User: The target is a 2Fe-2S ferredoxin-type domain-containing protein from Gammaproteobacteria.

Target sequence: MITLTFVQPDDSRREIQAPLGANLMEVAVANGVDGILADCGGNLVCGTCHVVVPEAFQALLPEQSEMERDMLECVPHPQPNTRLCCQITLQAAHDGLELRVPLAQR

Starting nanobody, numbered sequentially: QVQLVESGGGLVQAGGSLRLSCVVSGSPPGNNVMGWYRQAPGKQRELVAAIGESGKTIYVDSVKGRFTISKDNAKKTVYLQMNSLKPEDTADYFCNLQLYGEDFRLVWGQGTQVTVSS

Predicted structure:
Amino acid sequence: MITLTFVQPDDSRREIQAPLGANLMEVAVANGVDGILADCGGNLVCGTCHVVVPEAFQALLPEQSEMERDMLECVPHPQPNTRLCCQITLQAAHDGLELRVPLAQR
Amino acid sequence: QVQLVESGGGLVQAGGSLRLSCVVSGSPPGNNVMGWYRQAPGKQRELVAAIGESGKTIYVDSVKGRFTISKDNAKKTVYLQMNSLKPEDTADYFCNLQLYGEDFRLVWGQGTQVTVSS
């Protein structure tokens, strides 16, 4: 099990625990993390599971595909250092990861 | 304006220790992540350690058990304690602050050189 923190738009923090190998989007949805909508269920046809990832944590994440980069340009408020949760499979190195939930997914 | 100034680098024998400091000036937003990166000649800058707002720390595998990142909020300082240094740790070490509120941006320090001789 590893610990993850989602920082909400109001700056409140939601700490959750997840098993290794789990899909980050599925864990967020299963734990009721507000603001992670997952409209397409992880099929890279929406951006409703996007989060802002601090620069220091980017090195722990897999390289983005061109499809992920393209989808992230279409979210309501595009910004650098965003990732789609559905593209992240949890590993031990992700323990303590902090992610910001954006103001809007749509 | 937030600025970062590193210090504490130098020349040290293998097996030795150094403590790097990164002093933060200005008024950083509350939700931020601070980290230490390093860059050896001819290589890309790589993460060494980071400390989040909650105090949770992340280390690359090559430094786990040897390096410790910490914060002193009263002094606005982030430290990297480096023990059991190896020649492979030789690099320029940079402090980083990631602002991820509404004022989203990256801030880098100027770097401090660490040289570990065998």

Expert: All structures and outcomes here come from computational predictions of the interface, not from measurements.

User: What does N96Y do in the binder's CDR3?

Expert: The starting design, our reference, has no reliable placement on the target, so N96 has no known partners. The mutant ranks worse. Its placement is also uncertain, and no contacts explain the drop.

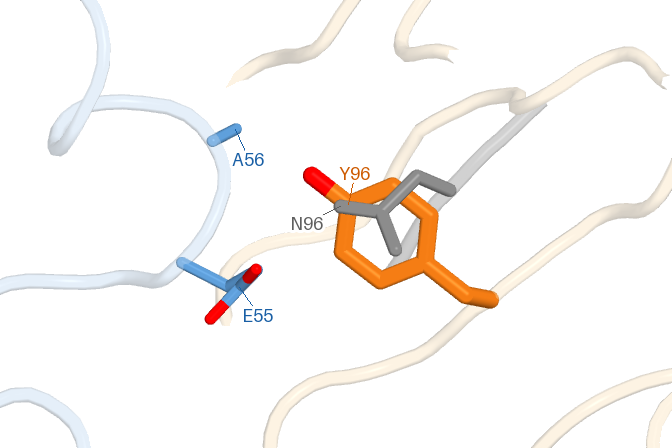
N96Y with target E55 and A56, showing the old side chain in gray, the new one in orange and target residues in blue. These views use one predicted model apiece and draw its polar contacts as dashes; only those that persist from model to model count as bonds in the text.

User: And K56N, in CDR2?

Expert: What K56 touches is likewise unclear. This mutant ranks worse, and without a settled pose the cause stays open.

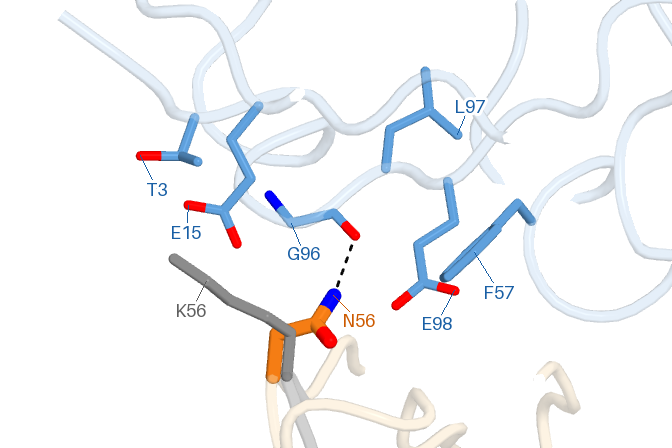
K56N with target residues including F57, G96, L97 and E98.

User: What about S54P in the same loop?

Expert: S54 has no dependable contacts, and proline ranks worse. It may restrict the loop's shape, but the model is too uncertain to tell.

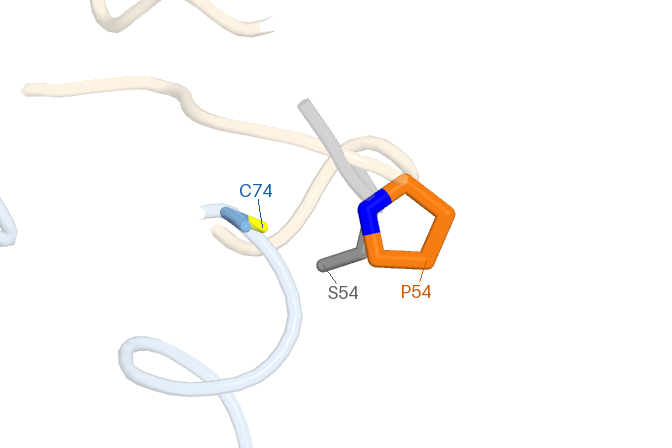
S54P with target C74, the binders superimposed.

User: How does E53P+Y100K fare, spanning CDR2 and CDR3?

Expert: Neither original residue can be placed against the target. The pair ranks worse, still with no clear pose, and the two effects cannot be separated.

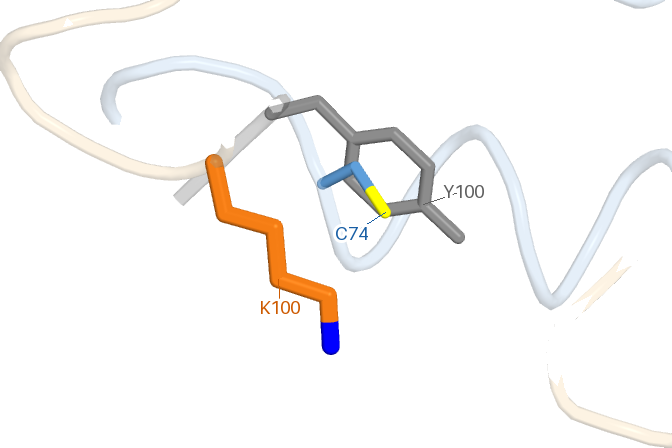
Y100K with target C74, the binders superimposed.

User: What happens with N31D in CDR1?

Expert: N31's partners are unresolved in the reference. Aspartate ranks worse, with no trustworthy contacts to show why.

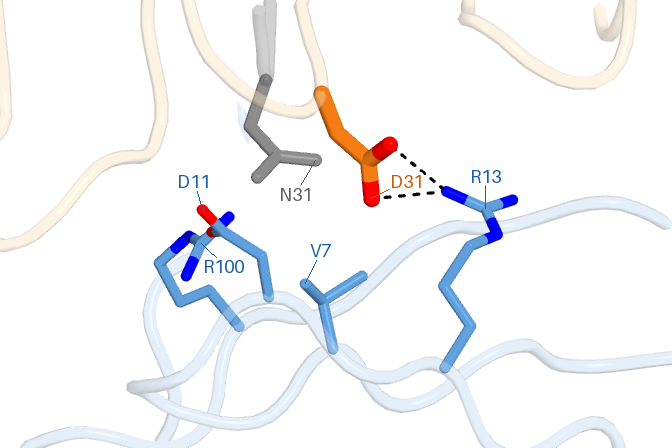
N31D with target V7, D11, R13 and R100.

User: And K56T+Y100E?

Expert: Binder K56 and Y100 have no established partners. Together the mutations rank worse. They make the binder more negative, but its placement stays uncertain, so blaming charge is only a guess.

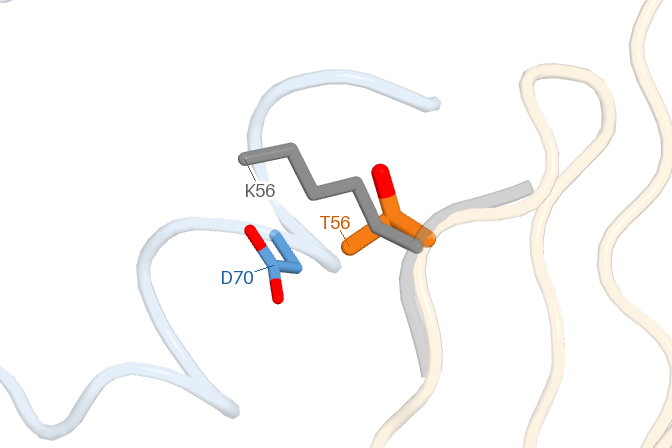
K56T with target D70, the binders overlaid.

User: What does S54D give?

Expert: Again, there are no firm contacts for S54. Like proline, aspartate ranks worse and leaves the pose unresolved. The starting design remains the reference.

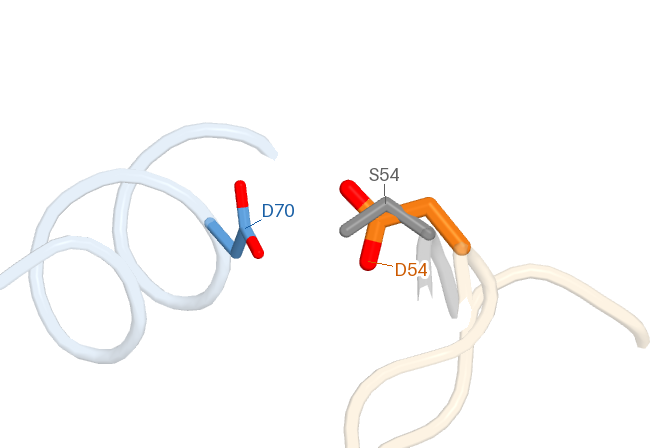
S54D with target D70, the binders overlaid.

User: How about E102R in CDR3?

Expert: E102 has no assignable contacts. The mutant ranks far better and becomes the reference. It adopts a well-defined pose, in which the backbone of R102 hydrogen-bonds to target D11 and to the backbone of target P9. Those bonds do not require arginine, so the gain may come from replacing a negative charge with a positive one near the target's acidic D10 and D11.

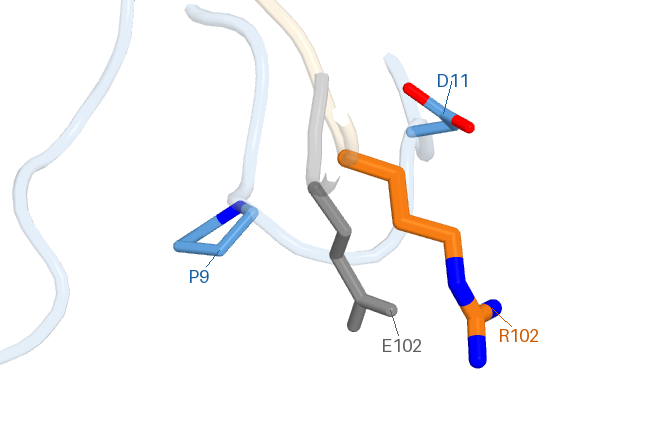
E102R with target P9 and D11, the binders superimposed.

User: With R102 in place, what does E53P do?

Expert: Binder E53 rests against target R13, and its backbone hydrogen-bonds to target E98. Proline ranks far worse, and the pose becomes uncertain. Proline has no backbone NH to donate, which probably costs the bond to E98.

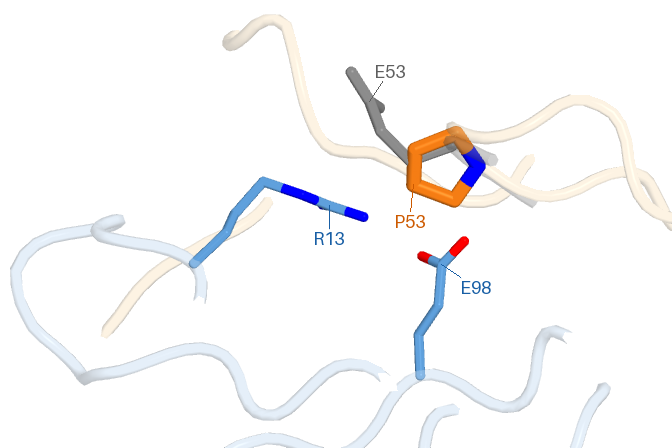
E53P with target R13 and E98, the binders superimposed.

User: And Q98W in CDR3?

Expert: Binder Q98 lies against target P54. With tryptophan, the design ranks far worse and has no reliable placement. The large ring may not fit there.

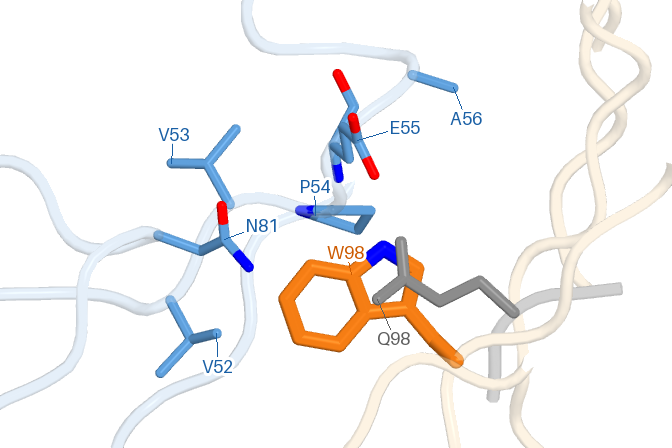
Q98W with target residues including V52, P54, E55 and A56.

User: What about N31K?

Expert: Binder N31 touches target V7 and hydrogen-bonds to R13 and to both the backbone and side chain of D11. Lysine ranks worse, with no dependable pose. It is probably too long to reproduce those bonds, and it would bring a positive charge near target R13.

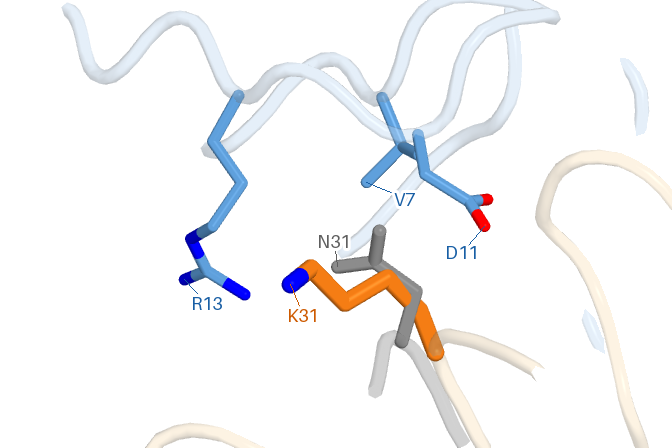
N31K with target V7, D11 and R13.

User: How does G52R+I58Y do, both in CDR2?

Expert: Binder G52 only grazes target F57 and E98, while I58 nestles against F57 and L60 on a target helix. This mutant ranks far worse and loses its defined pose. Crowding around F57 is plausible, though either mutation could be responsible.

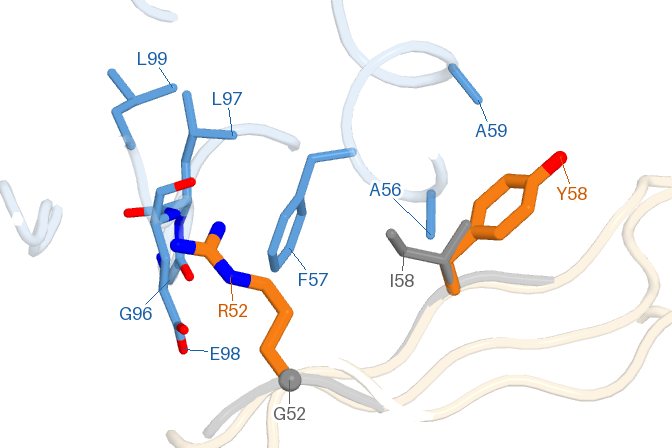
G52R+I58Y with target residues including A56, F57, G96 and E98, the binders overlaid.

User: And G52N by itself?

Expert: It replaces the same glycine, in faint contact with target F57 and E98. Asparagine ranks better, making E102R+G52N the reference. N52 packs against both residues and hydrogen-bonds to the backbone of target G96, while binder framework residue L47 gains contact with target A56. A modest polar side chain seems to fill spare room and satisfy a backbone group.

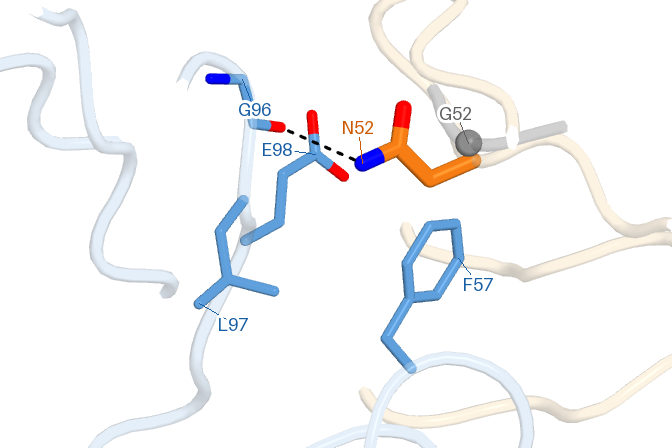
G52N with target F57, G96, L97 and E98.

User: What comes of S54A+Y100L?

Expert: Binder S54 hydrogen-bonds to target E98 through both backbone and side chain. Binder Y100 sits against target P54 and E98, also hydrogen-bonding to the latter. The pair ranks better and joins the reference.

A54 keeps the backbone bond to E98. L100 packs against target V7 and P54, and its backbone bonds to target R100. Elsewhere, binder F104 gains contact with R100, binder N31 replaces E53 in packing against target R13, and binder R102 regains its backbone bond to target P9. Better nonpolar fit may outweigh the lost hydrogen bonds, but neither mutation can be credited alone.

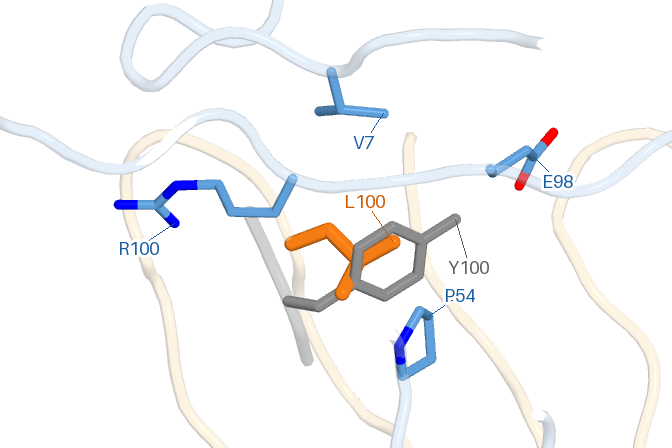
Y100L with target V7, P54, E98 and R100.

User: What does P29I do in CDR1?

Expert: Binder P29 just brushes target D11. The mutant ranks about the same, so the reference stays. I29 makes no consistent contact. Binder N31 gains hydrogen bonds to D11 while binder R102 loses a salt bridge to it, changes that may cancel out.

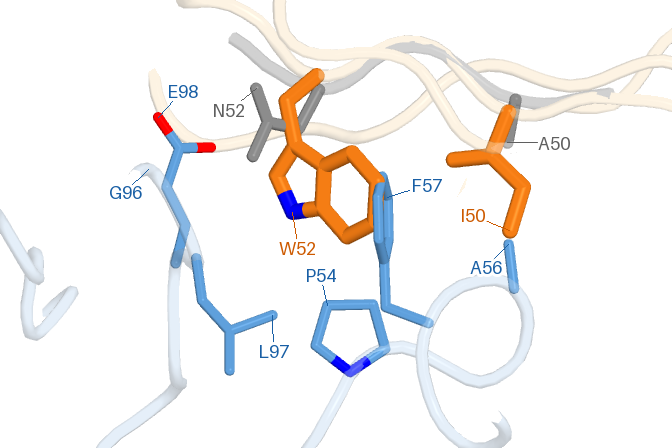
SWAPA50I+N52W, a separate mutant from P29I, with target residues including A56, F57, G96 and E98, the binders overlaid.

User: How does A50I+N52W fare, which precedes P29I and starts from the same reference?

Expert: In CDR2, A50 lightly touches target A56 and F57, while N52 packs against target F57 and E98 and bonds to the G96 backbone. The combination ranks far worse, with no settled pose. Added bulk or loss of the asparagine's bond could explain it, but neither mutation is isolated. Like P29I, it is not carried forward.

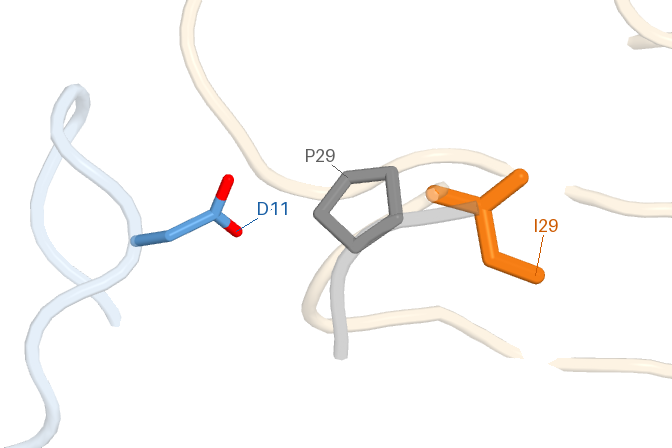
P29I with target D11.

User: What does N31D do in the current reference?

Expert: Binder N31 now packs against target V7 and R13 and hydrogen-bonds to R13 and the D11 backbone. Aspartate again ranks worse. D31 forms a salt bridge with R13 but lies near the similarly charged target E98. Binder L100 also loses contact with V7, and binder G101 and R102 lose their backbone bonds to target R100 and P9, respectively. Repulsion and a disturbed CDR3 probably outweigh the salt bridge.

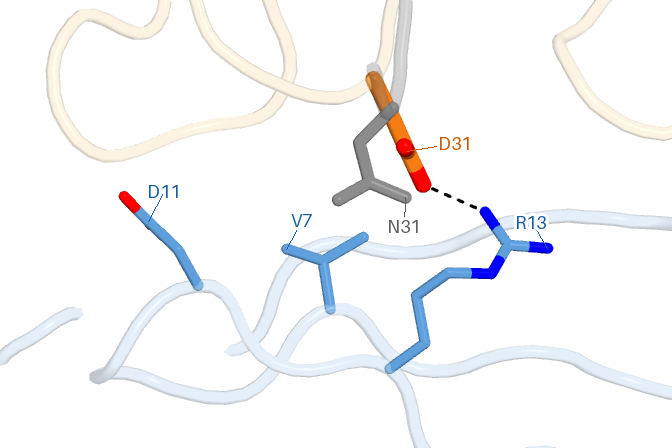
N31D with target V7, D11 and R13.

User: And A54I+R102F?

Expert: Binder A54 bonds through its backbone to target E98. R102 hydrogen-bonds with target P9, D10 and D11 and forms a salt bridge with D11. The mutant ranks worse. I54 touches target G96 but loses the E98 bond, and F102 keeps only the backbone bond to P9. The lost polar contacts likely matter, though each mutation's share is unknown.

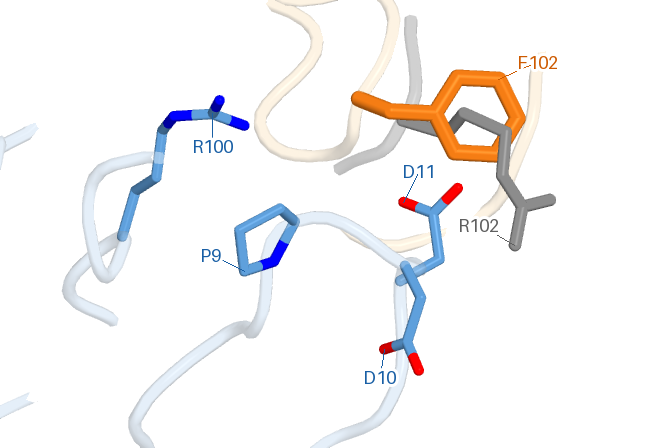
R102F with target P9, D10, D11 and R100.

User: Which design is best overall?

Expert: G52N+S54A+Y100L+E102R, which ranks far better than the start and has a confidently predicted interface.

Its sequence: QVQLVESGGGLVQAGGSLRLSCVVSGSPPGNNVMGWYRQAPGKQRELVAAINEAGKTIYVDSVKGRFTISKDNAKKTVYLQMNSLKPEDTADYFCNLQLLGRDFRLVWGQGTQVTVSS

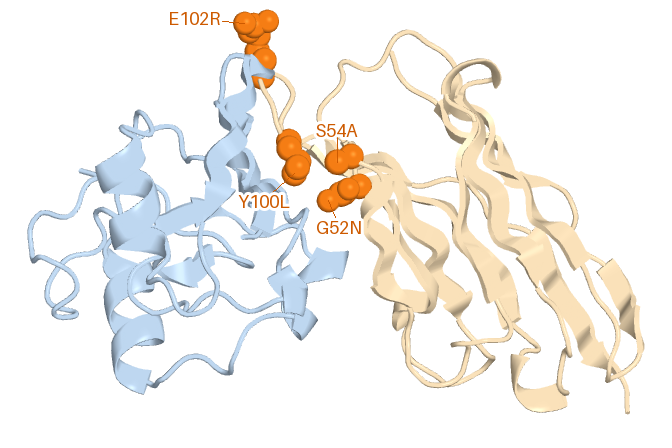
The whole final complex, with the target pale blue, the binder pale orange and side chains that differ from the start as orange spheres.

User: What does this target want from a binder?

Expert: The predictions favor arginine at binder position 102, facing the target's acidic D10 and D11. They favor neutral asparagine at 31, by target V7, D11 and R13, and at 52, against target F57, G96 and E98. Alanine at binder 54 and leucine at 100 are favored as a pair.

Nonpolar packing supports these contacts: binder V33, L47, I58 and L100 together cover target V7, P54, A56, F57 and L60, and binder F104 meets target V52 and R100. Binder K56 bonds to the backbones of target A93 and D95. The binder's own backbone reaches target E98 from positions 53 and 54, and target R100 from 100 and 101.

The predictions disfavor proline at binder 53, lysine or aspartate at 31, tryptophan at 98, and the bulky pairs tried around target F57.